The target is the PTS mannose/fructose/sorbose transporter subunit IIB from Erysipelotrichaceae.

Target sequence: MIKLCRLDDRMIHGQIVTKWSRVVPVDRIIVANDQAGSNPIIAKSLLMAAPGNIKVAVKTVKDAVELLHNPKASAHDILLIVANPQDLLTVVEQVEGIHRVNIGNWGLLEASDGKQREMVSQFVALSEDEKAILAKVNEKVEDFVLQVTPDVSAIKVSSILRK

Starting minibinder: SYLEDLKEVAINAIGLAGLENDEEIKKKVIKAVEDFLKTGDEEKFEKIAFELMKELKKAGNPNAIYFYHLMLVAESLIVKIIEERKKQ

Computed backbone of the complex, before any changes:
């Protein structure tokens, strides 16, 4: 079961992932990212950040979707991590059983892509096209919030998109 | 060991960004790691990693963000090393 799908452009940041895995018990983490999944050096390095007893897989988005379509995936409790809004939409559209989504970090690392982004929280900045992508995610998932750590109050993404 | 993993990740971060011959950035990375190991100041390490990523982006380095990701893996490994040393 996919217990949480998280957008975080820092992917596996060990302290944040450890905090989330304590409140959302999982036995697997899947990182779905094309660059990380297709570069063995990046993939191997990301595995080194894995919390204790949790197995991590680093896959391209396509391969992560295929893995999650396998009936054997239902035997595991999964934290699914994506690193950008389009990949979040892709997994929400192509993988059944994603009922809870949060955004931890996005938009502060991508300054060189030429997009103009507005800060919508301390850790999240969005362009207009990214707001449109997140609106589509919000149509499919009711439990969709900004929340960097479990300790902070969640902010509904729907309330951000109305501004 | 976590120390062997840390050395591998630091080498991988430098290699991804094509920095094998950039002695200045290599020295900054080594110093950041050593300072974190000595002081336990995770926040300072993370700030240095972010500033190095910004320098690499300003220089047009296409792997600046992946360098930063591997620096965050290094941060997690340093925390594990510090915790391991406290048990001894």
């Amino acid at each position: 079961m996919i217990k949480l799908c998280r957008l975080d452009d820092r992917m596996i940041h060990g302290q944040i992932v450890t905090k989330w895995s304590r409140v959302v018990p999982v036995d697997r983490i899947i990182v779905a990212n094309d660059q990380a999944g297709s570069n063995p050096i990046i993939a191997k390095s990301l595995l080194m950040a894995a919390p204790g007893n949790i197995k991590v897989a680093v896959k391209t988005v396509k391969d992560a979707v295929e893995l999650l379509h396998n009936p054997k995936a239902s035997a595991h409790d999964i934290l699914l991590i994506v690193a950008n809004p389009q990949d979040l939409l892709t997994v929400v559209e192509q993988v059944e059983g994603i009922h809870r989504v949060n955004i931890g970090n996005w938009g502060l690392l991508e300054a060189s892509d030429g997009k103009q982004r507005e800060m919508v929280s301390q850790f999240v900045a969005l362009s207009e096209d990214e707001k449109a992508i997140l609106a589509k995610v919000n149509e499919k998932v009711e439990d969709f919030v900004l929340q960097v750590t479990p300790d902070v109050s969640a902010i509904k993404v729907s309330s951000i998109l109305r501004k | 060991s976590y120390l062997e993993d840390l050395k591998e990740v630091a080498i991988n971060a430098i290699g991804l960004a094509g920095l094998e011959n950039d002695e200045e950035i290599k020295k900054k990375v080594i110093k950041a790691v050593e300072d974190f190991l000595k002081t336990g100041d995770e926040e300072k390490f993370e700030k240095i990693a972010f500033e190095l990523m910004k320098e690499l982006k300003k220089a047009g380095n296409p792997n600046a963000i992946y360098f930063y990701h591997l620096m965050l893996v290094a941060e997690s490994l340093i925390v594990k090393i510090i915790e391991e040393r406290k048990k001894q």

All structures and effects here come from modelling, so they are plausible predictions that no experiment has checked.

D5T/V9I/L77M is expected to reduce affinity sharply. Before the swaps, Asp5 and Val9 on binder helix 1 rest against the target's Met48, which Leu77 on helix 4 also grazes. The variant has no reliable pose, so the contacts cannot say which swap is responsible.

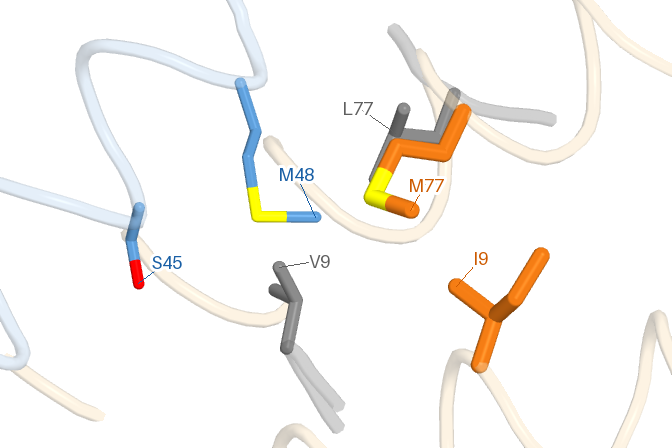
L77M and V9I near Ser45 and Met48, with old side chains gray, new ones orange and target residues blue. In every panel, a dashed line is a polar contact in that particular model; the description keeps to bonds found in a majority of the models.

E46R/L70I/L72E gives a large predicted loss. Glu46 on binder helix 3 forms a salt bridge with the target's Arg10 and a hydrogen bond to His13, whereas arginine sets like charges side by side. Glu72 supplies a new bridge to Arg10 but gives up leucine's packing, and Ile70 still meets the target's Ser45. Charge repulsion probably contributes.

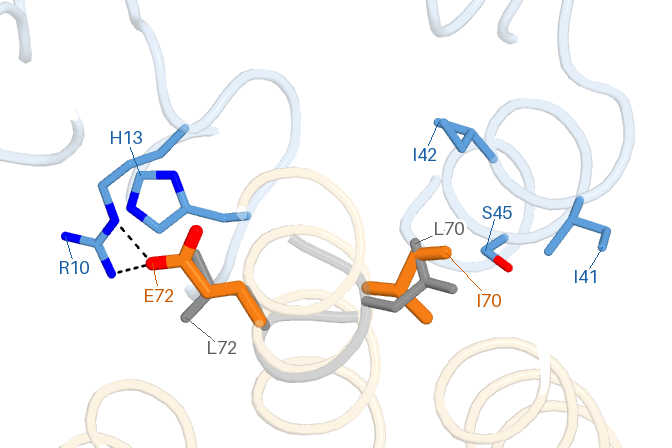
L72E and L70I with target Arg10, His13 and Ser45.

With Y66N/Y68F/V73T/S76N, predicted affinity falls steeply. Asn66 and Thr73 add hydrogen bonds, and Phe68 and Asn76 add packing. However, Thr73 loses valine's contacts with the target's Leu46 and Met48, and several helix 1 contacts vanish. The added polar groups may be poor compensation on this largely nonpolar patch.

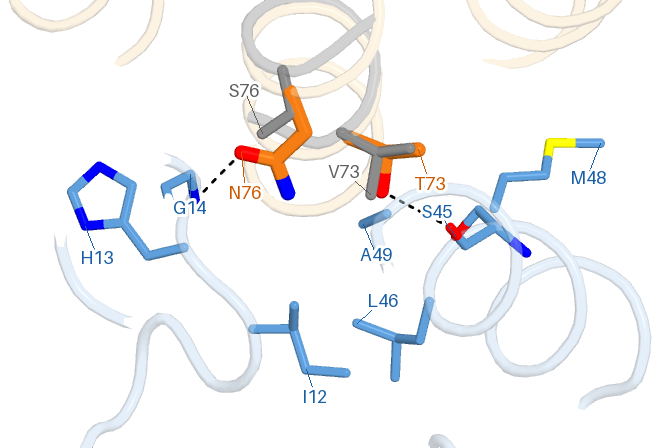
V73T and S76N with target Gly14, Ser45, Leu46 and Ala49.

V9Y/E42Y/H69I/V79S also brings a large predicted loss. The binder's His69 hydrogen-bonds to the backbone of target Asp9 and lies against Arg10 and Met11. Isoleucine, lacking a polar group, keeps only Met11. Tyr9 loses the target's Met48, and neither Tyr42 nor Ser79 holds a steady contact.

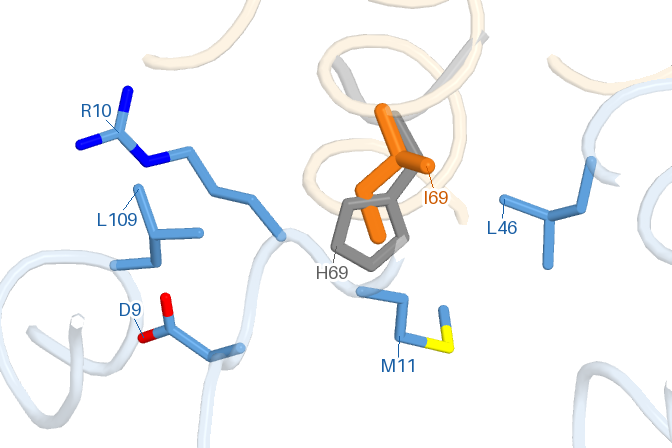
H69I with target Asp9, Arg10 and Met11.

I65T/S76D is expected to reduce affinity greatly, despite a few new contacts elsewhere. On helix 4, Thr65 merely brushes the target's Leu109, where isoleucine sits firmly. Asp76 keeps serine's hydrogen bond to the backbone of target Gly14, but may pay a price for burying a charge.

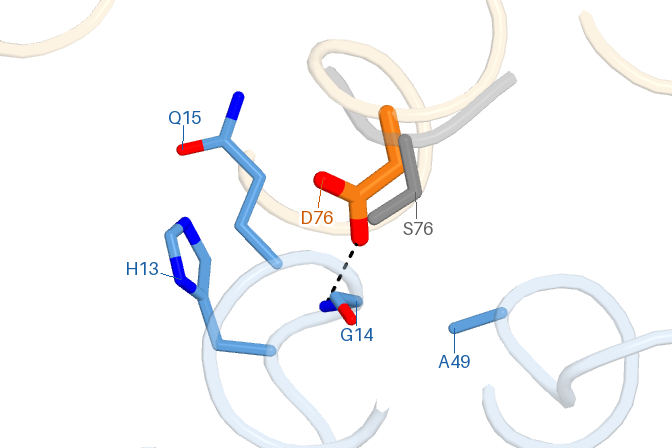
S76D with target His13, Gly14 and Ala49.

A large predicted loss follows E42L/L70S/L72N/E75S, and the model finds no dependable pose. Leu70 and Leu72 normally cover the target's Ser45, Arg10 and His13, while Glu42 meets its Gln15 and Glu75 bonds to His13. Trading two leucines for small polar residues plausibly strips too much packing from helix 4.

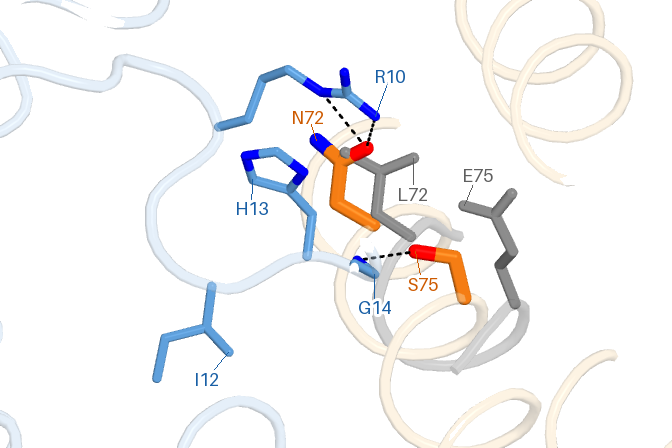
L72N and E75S with target Arg10 and His13.

V73I/L77Y is likewise expected to reduce affinity sharply, leaving the pose uncertain. The binder's Val73 is already hemmed in by the target's Ser45, Leu46, Met48 and Ala49, with Leu77 one turn away. Both swaps add bulk, so crowding is a reasonable guess.

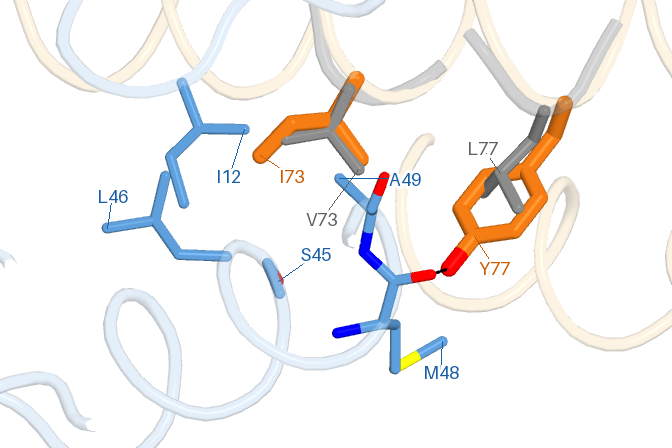
V73I and L77Y with target Ser45, Leu46, Met48 and Ala49.

For E42L/E75M/V79M, the predicted loss is large and no pose is convincing. The swaps remove two acids, one beside the target's Gln15 and one bonded to its His13, and lengthen a side chain that only skims Gln15. Nonpolar replacements may suit these polar neighbors poorly.

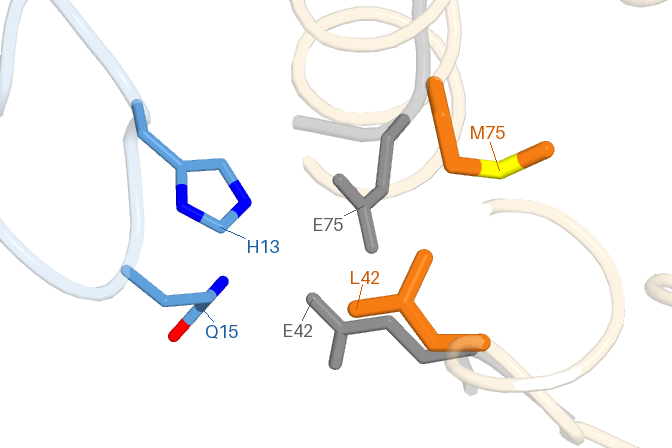
E75M and E42L near target His13 and Gln15, with the variant laid onto the earlier design's pose.

L16M/E42S/Y66M/E75K comes out as a predicted loss. Both methionines keep their predecessors' contact with the target's Ile42, but Ser42 lets go of its Gln15, and Lys75 trades the hydrogen bond to His13 for a glancing touch. The starting design remains the running best.

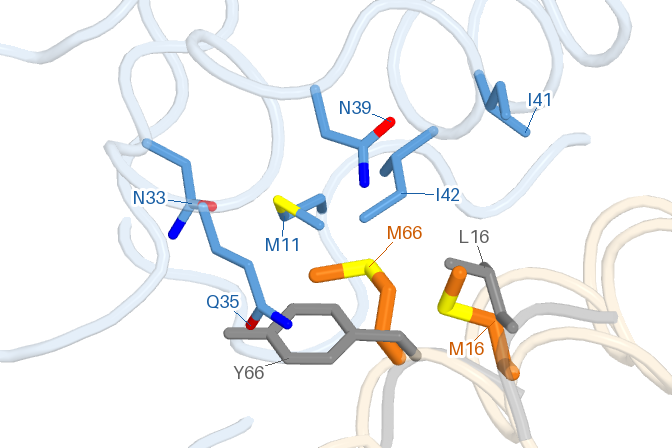
Y66M and L16M with target Met11, Gln35 and Ile42.

M53F/H69Q is expected to enhance affinity. On helix 3, Met53 hardly reaches the target's Leu109, whereas phenylalanine presses against it. Gln69 preserves histidine's packing and its hydrogen bond to the backbone of target Asp9. Better coverage of Leu109 is the likelier explanation, though neither swap is tested alone. Both enter the running best.

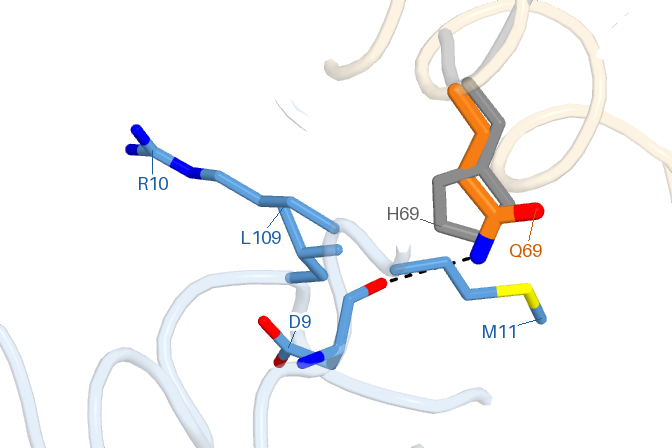
H69Q with target Asp9, Arg10 and Met11.

Against this new running best, Q69F/E75Q/L77F gives a large predicted loss, with no trustworthy pose. Phenylalanine cannot make Gln69's hydrogen bond to the target backbone. The other swaps neutralize the partner of target His13 and put a ring where Leu77 meets target Met48, so blame cannot be assigned.

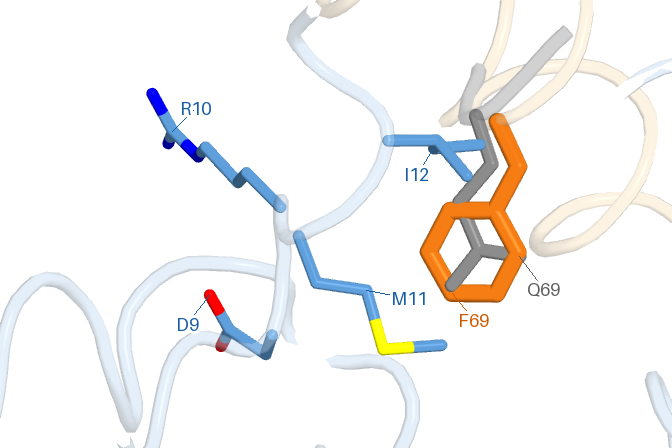
Q69F with target Asp9, Arg10 and Met11.

Y66P/V73A/S76A yields a predicted gain. All three side chains shrink and make fewer or lighter contacts: Pro66 keeps the target's Gln35 but leaves its Ile42, and Ala76 gives up serine's hydrogen bond. Meanwhile, the binder's Leu70 reaches Ile42, and Glu75 bonds to the backbone of target Gly14. The alanines may let helix 4 settle closer, while proline is often tolerated near the start of a helix. The running best takes all three.

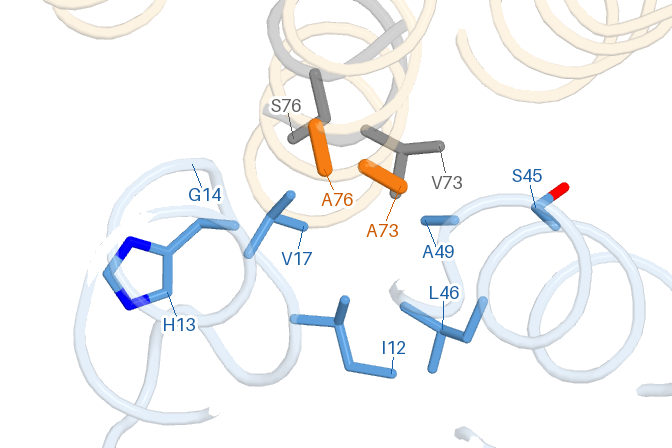
V73A and S76A with target Ile12, His13, Gly14 and Ala49.

L70M/L72F/L77P is expected to reduce affinity heavily, and the pose becomes unreliable. These three leucines lie against the target's Ile42 and Ser45, Arg10 and His13, and Met48, respectively. Proline in the middle of helix 4 is the obvious suspect, since it breaks backbone hydrogen bonding.

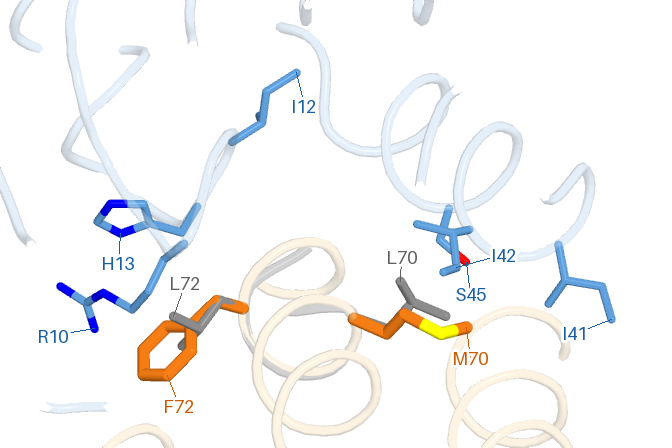
L72F and L70M with target Arg10, His13, Ile42 and Ser45.

D5N/L72M/A74M/V79L is expected to enhance affinity. Asn5 can donate a hydrogen bond, unlike aspartate, and makes one to the backbone of target Met48. Leu79 reaches the target's Gly14 and Thr18, where valine has no lasting contact. Met72 retains leucine's partners, and Met74 has no steady target contact. The added contacts plausibly outweigh the backbone bonds lost by the binder's Lys80, and all four swaps join the running best.

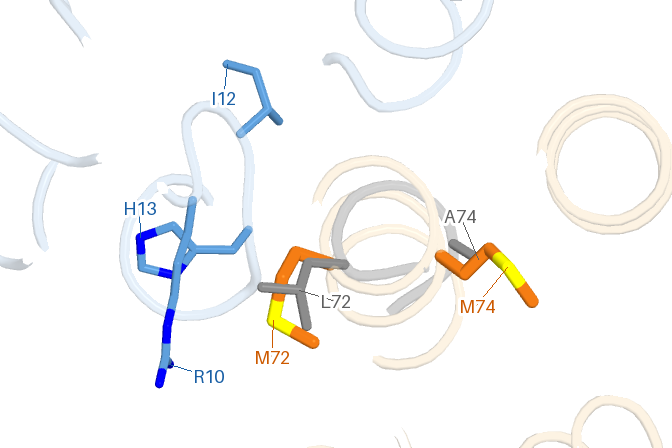
L72M and A74M with target Arg10, Ile12 and His13.

E8D/F50Q/Q69A/L77K produces a large predicted loss and no credible pose. It shortens the acid paired with the target's Lys44, removes a ring from its Leu109, deletes the side chain bonded to its Asp9 backbone, and puts a charge against its Met48 and Ala49. Any of these could matter.

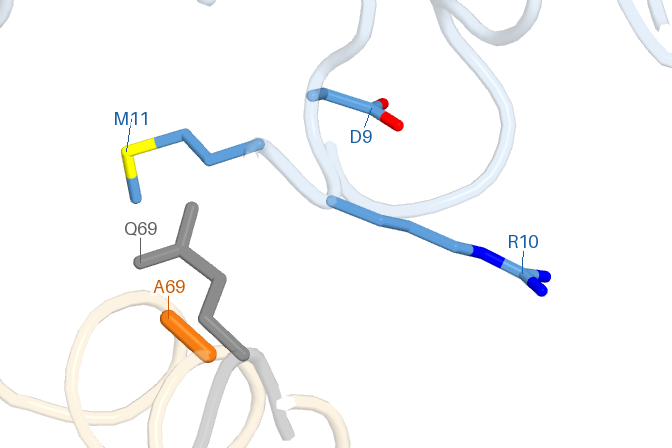
Q69A with target Asp9, Arg10 and Met11.

The best design overall carries D5N/M53F/Y66P/H69Q/L72M/V73A/A74M/S76A/V79L, a large predicted gain over the start, with a confidently modelled interface.

Final minibinder: SYLENLKEVAINAIGLAGLENDEEIKKKVIKAVEDFLKTGDEEKFEKIAFELFKELKKAGNPNAIPFYQLMMAMEALILKIIEERKKQ

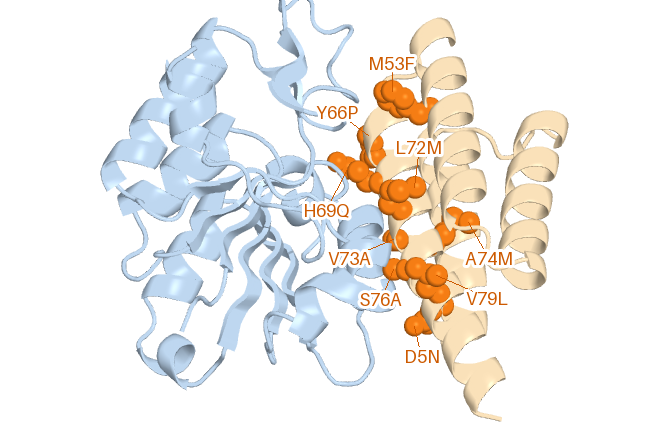
The final complex, with the target pale blue, the binder pale orange and side chains that differ from the start as orange spheres.

Because the swaps come in groups, individual preferences are inferences. The predictions favor a binder whose helix 4 lies close to the target's Asp9 to Gly14 stretch and its Ile42 to Ala49 helix. Alanine suits binder positions 73 and 76, and in the final model the backbone of Ala73 hydrogen-bonds directly to that of target Ile12. Around them, the model prefers leucine at 70, 77 and 79 and a flexible nonpolar chain at 72. Binder Phe50, Phe53, Ile65 and Tyr68 cover the target's Leu109, while helix 1 lines its Ile41, Ser45 and Met48.

Polar groups are favored where they have a partner: binder Asn5, Gln69 and Glu75 bond to the target backbone, and Glu8, Glu46 and Glu83 pair with the target's Lys44, Arg10 and Arg22. The predictions argue against positive charge facing Arg10, larger side chains at binder positions 73 and 76, losing the hydrogen bond at 69, and replacing Leu77.